Mutating a minibinder against a sponge HIRAN domain

This site on the HIRAN domain-containing protein of Amphimedon queenslandica placed a helical face rich in leucine and isoleucine beside strands and loops bearing charged groups. An 89-residue minibinder had to cover the greasy surface while accommodating those charges. All structures and binding effects described here were computed, not measured.

Target sequence: TIAELHQKKMDCCIRGFHVYQDIWNPVIGEQLSCVREPRNVVDKYAVAIVKSDGTVVGHLPKKISMAMSLFILRGGQITCIVTGKRRYSSDLIQGGLEIPCELSLKSKEKTELTKLLNRLTYLLLKIIACMCTKVL

Starting binder: MKSKEELAKEIMREAKKTLKKKPTEKMIDAFFRLWLMGPKYYAKKVYEEAKKTGKSYEEVMEKYGFTELLKEKGKRLFLELIEKVKKEQ

Here is the predicted structure of the unmutated complex.
């Protein structure tokens, strides 16, 4: 294509596999798309991970979904490549299966990618402060 | 002798110390890896990749940015975690 895209890659995981394991057998190297779910009553910033036919097979981690949702809303593209086998989530309270992946964060506007990366950095700073004083 | 869970908590504490001072993009990426997937996951991944490729644990850790993020103390804790994950194979 003639269009230039600015790109950043990021290791991540596909959450919720235990809900979708009967309809999706992930293959390492499989490419998936990320789409916003603004009508999701539990989380309006949820970002679904979908196969080419539109079948939902999981979601991005809640911890980053608002930043990613806003990136998509402003014209960004997020694709996802499966990089590993199913595993249990390391931060389980209720248990759940997830699939390791690599996100490709793309935008025609360098400033939108910069805004996303800055927002993720801000989340990191909040995480650091929260981990020191975490209760419950 | 420290548990895997205790080592993981200490590893995250060391990562946090590094990030309080002028974090690089590589350090930020490495922290998100540990935060989203967990130190135990990456200890296993580093072990398996080193075994498959013949590279040292330190070389594989450098690829993921963990040596820059964890510094000397965090690196020693991470290597200890790798040994605990290895014994369970």
């Amino acid at each position: 294509t003639i269009a230039e895209l600015h790109q950043k890659k990021m290791d991540c995981c596909i959450r919720g596999f235990h809900v979708y394991q009967d309809i999706w057998n992930p293959v390492i190297g499989e490419q998936l798309s990320c789409v916003r779910e603004p009508r999701n009553v539990v989380d309006k910033y949820a970002v679904a991970i979908v196969k080419s036919d539109g079948t939902v097979v999981g979601h991005l981690p809640k911890k980053i979904s608002m930043a990613m949702s806003l990136f998509i809303l402003r014209g960004g593209q997020i694709t996802c490549i499966v990089t590993g086998k199913r595993r249990y989530s390391s931060d389980l309270i209720q248990g759940g299966l997830e699939i390791p992946c690599e996100l490709s964060l793309k935008s025609k506007e360098k400033t939108e990618l910069t805004k996303l990366l800055n927002r993720l950095t801000y989340l990191l700073l909040k995480i650091i402060a929260c981990m020191c004083t975490k209760v419950l | 002798m420290k548990s895997k869970e205790e080592l993981a908590k200490e590893i995250m504490r060391e990562a946090k110390k590094t990030l309080k001072k002028k974090p690089t993009e590589k350090m930020i990426d490495a922290f998100f890896r540990l935060w989203l997937m967990g130190p135990k996951y990456y200890a296993k991944k580093v072990y398996e990749e080193a075994k498959k490729t013949g590279k040292s644990y330190e070389e594989v850790m450098e690829k993921y940015g963990f040596t820059e993020l964890l510094k000397e103390k965090g690196k020693r804790l991470f290597l200890e975690l790798i040994e605990k994950v290895k014994k369970e194979q």

Each round mutated the parent, meaning the best binder up to that point.

Round 1 made F32K and Y41L. Binder F32 had packed on target M10, L120 and L124, and Y41 on target R87 and P100. The pair was predicted to be very detrimental to binding. No reliable pose emerged, perhaps because lysine put a charge among hydrocarbons.

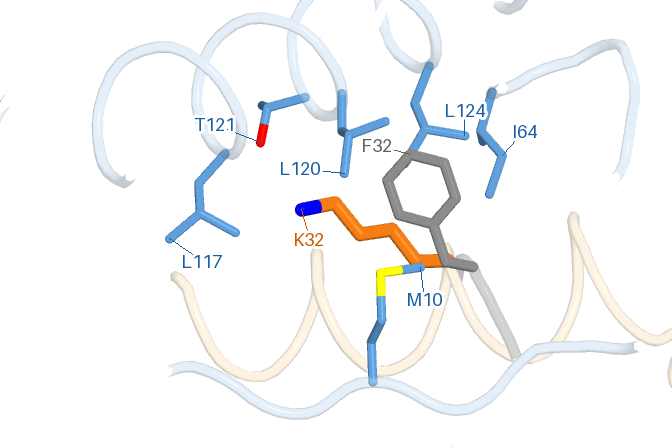
F32K near target M10, L120 and L124, with the old side chain gray, the new one orange and target residues blue. Each close-up shows one of several predicted models, with close polar atoms joined by dashes; a bond that most other predictions lack is treated as absent in the text.

Round 2 made I28E and K71S. Binder I28 had grazed target T121 and L124, while loop residue K71 had no lasting contact. The modelled grip tightened, and this became the parent. E28 packed on target L124, S71 stayed clear, and the salt bridges to target K8 disappeared. These contacts did not readily explain the gain.

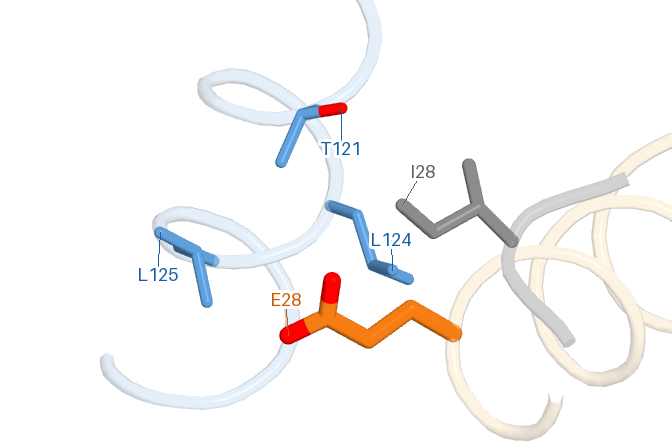
I28E beside target T121, L124 and L125.

Round 3 combined W35F, L36Y and M37L in the binder's second helix. W35 had touched target K63 and I127, and L36 target C12 and P61. M37 had lain on target D11, C12 and C13, its backbone hydrogen-bonded to target R87. Predicted affinity fell sharply. No dependable pose remained, suggesting that this stretch needed particular shapes as well as hydrophobicity.

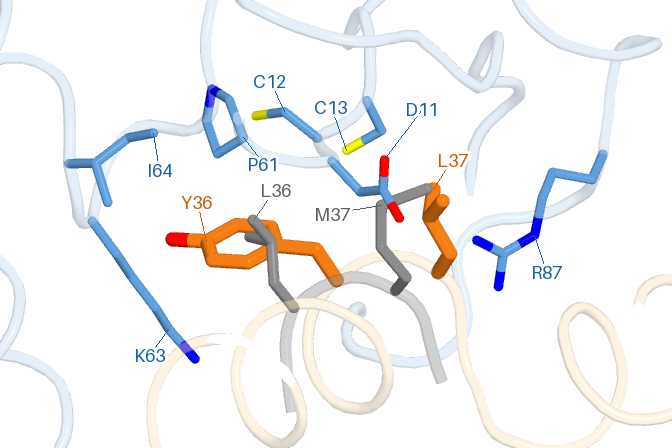
L36Y and M37L near target C12, C13 and P61.

Round 4 introduced M37W, Y41N and K45Y. Binder M37 had covered the target's D11–C13 strand, Y41 had met target P100, and K45 had brushed target D11. The modelled association deteriorated greatly. The pose was uncertain; tryptophan may have crowded the strand, or asparagine left the proline uncovered.

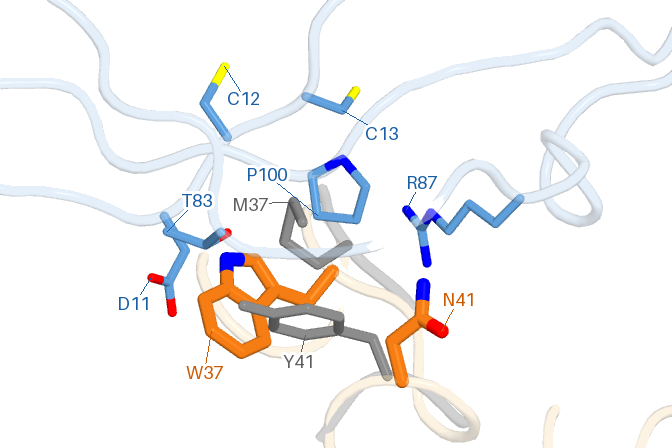
M37W and Y41N on the earlier design's pose, near target C13, R87 and P100.

Round 5 paired K20V, at a lysine skimming target I128, with M37D, at the methionine on the target strand. The predicted hold was far looser. No trustworthy pose resulted, possibly because aspartate brought a negative charge near target D11.

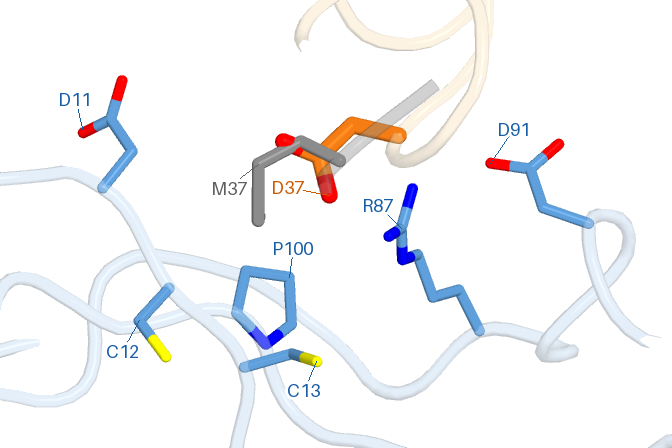
M37D on the earlier design's pose, near target D11, C12 and C13.

Round 6 made E28D, L36E and Y41D, at residues resting respectively on target L124, on C12 and P61, and on P100. The expected effect on affinity was strongly detrimental. The binder had no settled placement, plausibly because carboxylates suited the nonpolar contacts at 36 and 41 poorly.

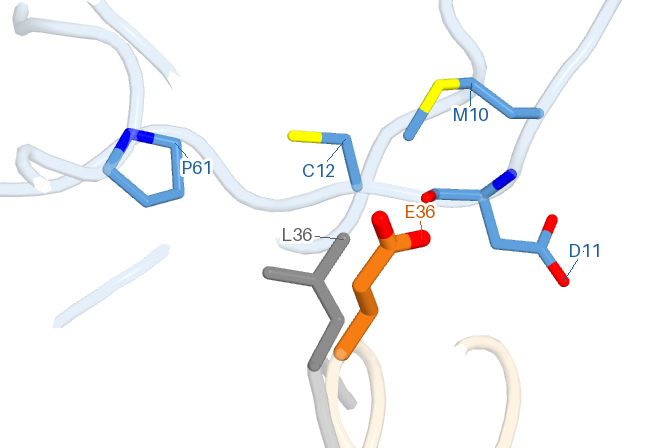
L36E on the earlier design's pose, near target C12 and P61.

Round 7 brought R13W, L19S and Y42R. Binder R13 had no steady partner, L19 had packed on target I128, and Y42 had hydrogen-bonded to target D11. The set was predicted to harm binding badly. Without a credible pose the cause stayed open, though serine offered isoleucine little to pack against.

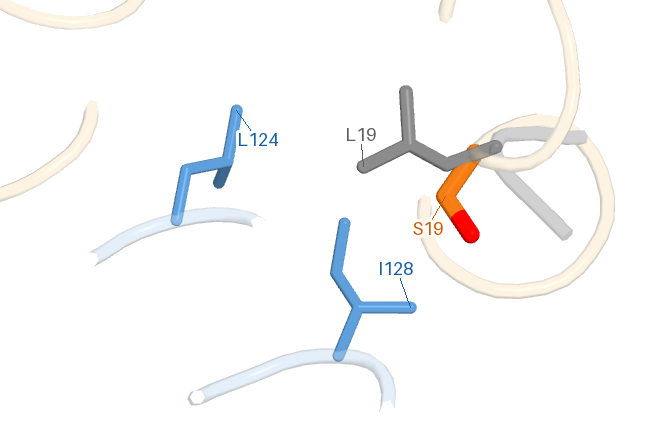
L19S on the earlier design's pose, near target L124 and I128.

Round 8 made L19H, F32H and Y41L, where the parent touched target I128, L120 and P100 respectively. The binder was expected to grip far more loosely. Its placement was unresolved, and histidine may have been too polar for the target's helical face.

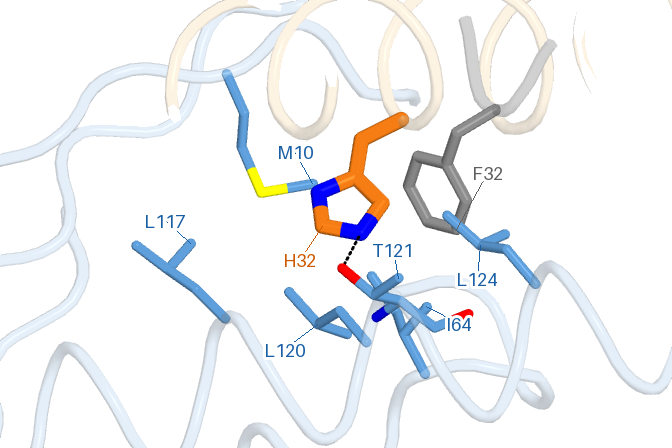
F32H near target M10, L120 and L124.

Round 9 combined L19A, L36V and M37L, at residues contacting target I128, P61 and the D11–C13 strand. Computed affinity dropped steeply. No convincing pose was found; the replacements were nonpolar but shorter, and perhaps fell short of their partners.

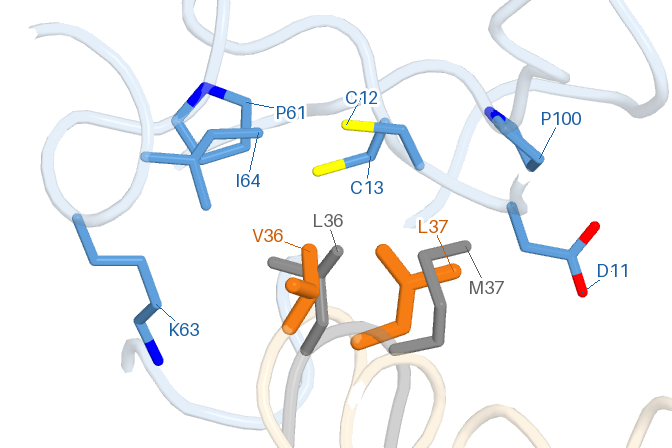
M37L and L36V near target C12, C13 and P61.

Round 10 introduced K20W, L34H and M37W. Binder K20 had just reached target I128, L34 had no regular contact, and M37 had lain along the target strand. The predicted association was much poorer. The pose was again unreliable, conceivably because rigid tryptophan could not follow the strand as methionine did.

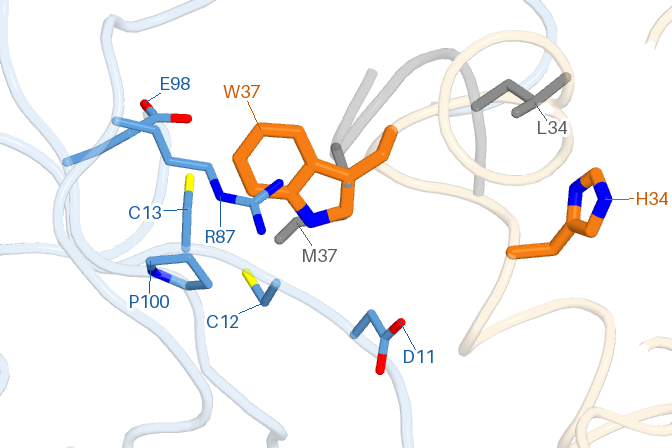
M37W and L34H with target C12, C13, R87 and P100.

Round 11 paired F31W, at a ring resting on target L124, with L36V, at the leucine against target C12 and P61. The modelled hold was much looser. No firm pose emerged, so either the larger ring or valine, a shorter and weaker helix former, could have been responsible.

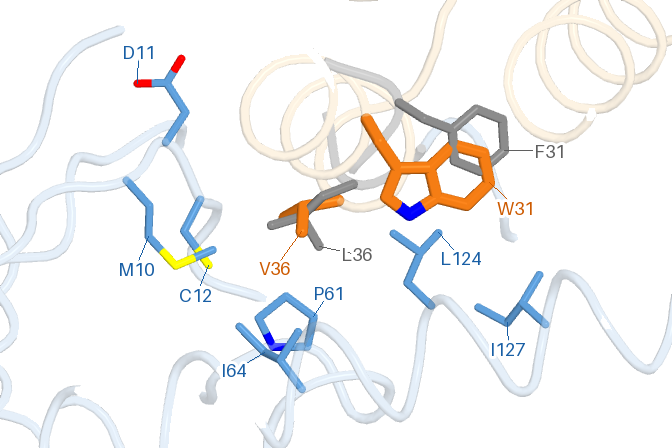
L36V and F31W near target P61, L124 and I127.

Round 12 made K16M, W35Y and Y42F. Binder K16 had grazed target V135, W35 had packed on target K63 and I127, and Y42 had hydrogen-bonded to target D11. The predicted effect on affinity was beneficial, and all three mutations were carried forward. M16 packed on target I128 and M131, Y35 kept the tryptophan's partners, and F42 lost the hydrogen bond. Binder E25 regained its salt bridge to target K8, and E28 hydrogen-bonded to target T121. Methionine's nonpolar contact plausibly helped, although no variant isolated it.

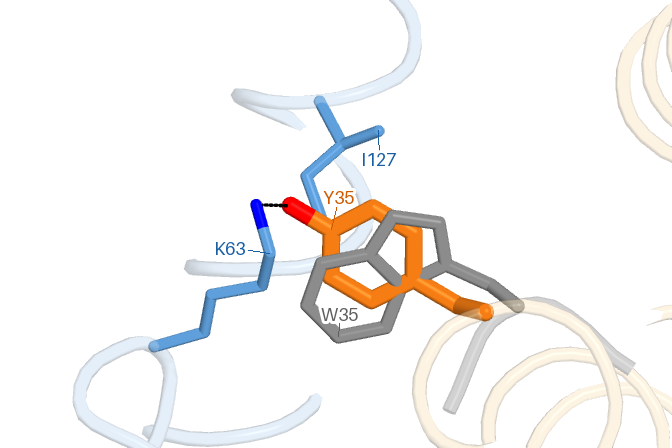
W35Y beside target K63 and I127.

Round 13 combined E28I, D29F and G38S. Binder E28 had touched target L124 and hydrogen-bonded to T121, D29 had formed a salt bridge with target K8, and loop residue G38 had no stable contact. The set was predicted to benefit binding and became the parent. The restored I28 touched the target helix only lightly, F29 packed on target K8, M10 and L117, and S38 hydrogen-bonded to target R87. Binder F32 also reached target I64. Wider nonpolar coverage and the new hydrogen bond may together have outweighed the lost polar contacts.

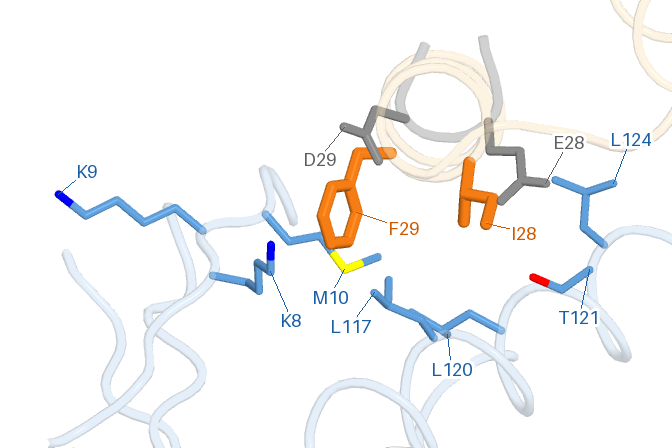
D29F and E28I near target K8, M10, L117 and L124.

Round 14 made L36A, M37F and S38N. Binder L36 had packed on target P61 and I64, M37 on target C12, C13 and P100, and S38 had hydrogen-bonded to target R87. The modelled grip loosened greatly. F37 kept methionine's contacts and added target D11 and R87, but A36 made only a backbone hydrogen bond to target S90, and N38 had no steady partner. The losses flanking the ring may have exceeded anything it supplied.

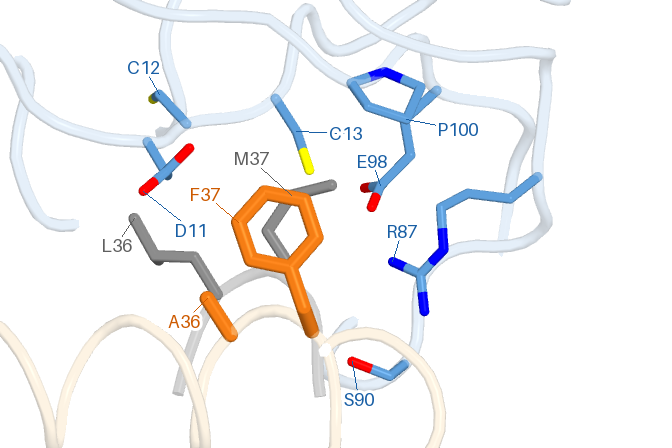
M37F and L36A near target C12, C13, R87 and S90.

Round 15 introduced F29V, Y35W and S38G. Binder F29 had covered target K8, M10 and L117, Y35 had met target K63 and I127, and S38 had bonded to target R87. Predicted affinity decreased markedly. W35 kept the same partners, whereas V29 only brushed target K9 and G38 target D91. Losing the ring at 29 and the hydroxyl at 38 seemed the likelier cause.

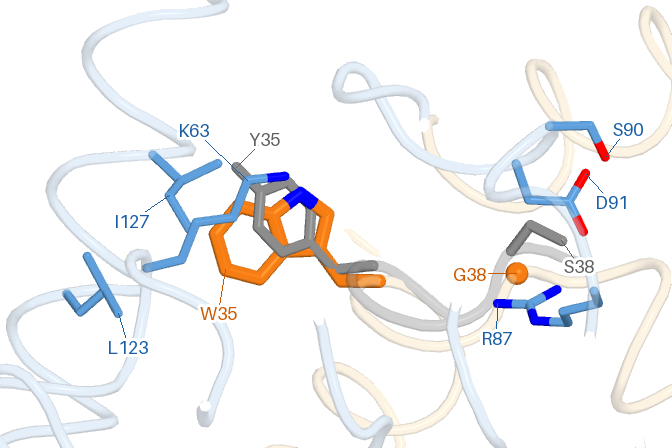
Y35W and S38G near target K63, I127 and R87.

Round 16 paired R33Q and F42N. In this parent both residues had packed on target D11, with R33 also forming a salt bridge. The computed association deteriorated. Q33 retained only the packing, N42 lost contact, and binder S38 released target R87. Binder K45 formed its own salt bridge to target D11, apparently without making up the difference.

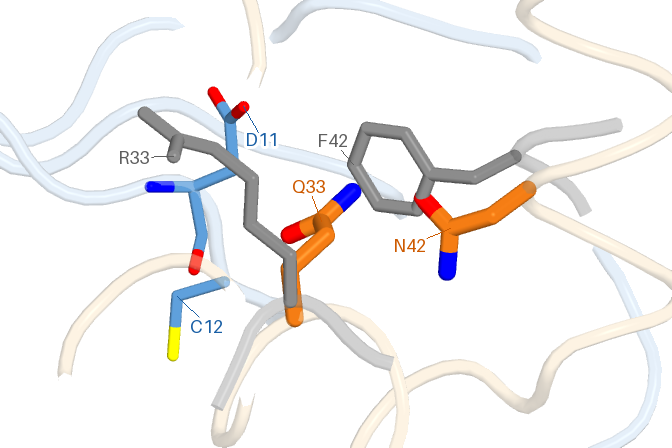
R33Q and F42N beside target D11 and C12.

Round 17 made E25P and F29A. Both residues had packed on target K8 and L117, with E25 also salt-bridged to K8 and F29 reaching target M10. The predicted hold was far looser. P25 kept only target L117, and A29 touched nothing steadily, so losing both the charge pair and the ring's coverage probably mattered.

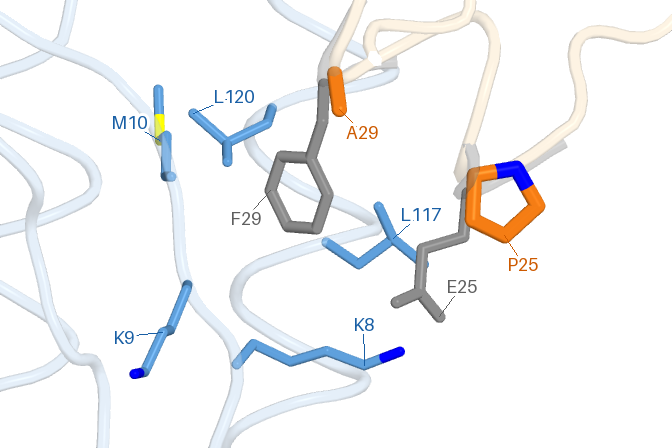
F29A and E25P near target K8, M10 and L117.

Round 18 combined F31P, F32Y and Y41R. Binder F31 had rested on target L124 and I127, F32 had nestled among target M10, I64, L120, L123, L124 and I127, and Y41 had met target R87 and P100. The expected effect on affinity was severely detrimental. No pose was dependable. Proline could have disrupted the helix, tyrosine buried a hydroxyl, or arginine repelled target R87.

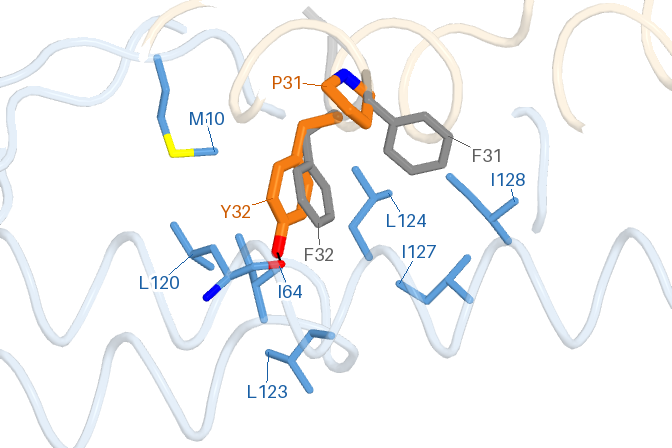
F32Y and F31P near target I64, L120, L124 and I127.

The best design came from round 13, with a confidently modelled interface and much better predicted binding than the start. It carried K16M, D29F, W35Y, G38S, Y42F and K71S, with position 28 back at isoleucine.

Final binder: MKSKEELAKEIMREAMKTLKKKPTEKMIFAFFRLYLMSPKYFAKKVYEEAKKTGKSYEEVMEKYGFTELLSEKGKRLFLELIEKVKKEQ

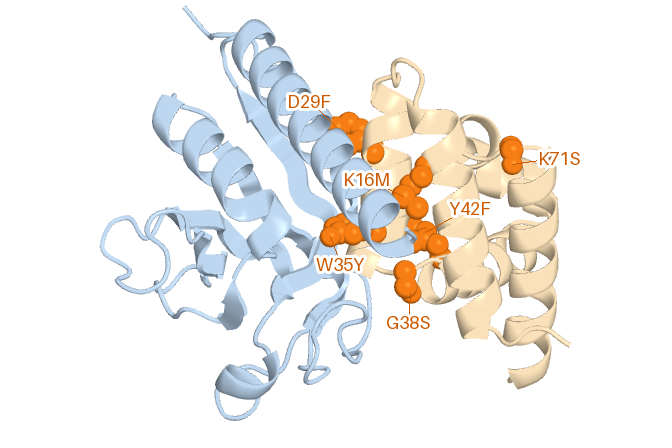
The final complex, with the target pale blue, the binder pale orange and side chains that differ from the start as orange spheres.

Because mutations always came in groups, preferences at single positions remained inferences. The predictions favored nonpolar cover for the target's helical face: binder M16 and L19 against I128, F31 and F32 around L124 and I127, and F29 spanning M10 and L117. An aromatic ring at binder 35 suited target K63 and I127. Toward the strands and loops, they favored binder L36 on target P61, flexible M37 on C12 and C13, and Y41 on R87 and P100. Polar groups were favored where they had partners: binder E25 with target K8, R33 with D11 (alongside packing by F42), and small S38 with R87.

Every variant replacing binder L19, F31, F32, L36, M37 or Y41 had much worse predicted binding, even with fairly conservative replacements. The predictions therefore argued for keeping those shapes, and against charges on nonpolar contacts or small side chains at position 29.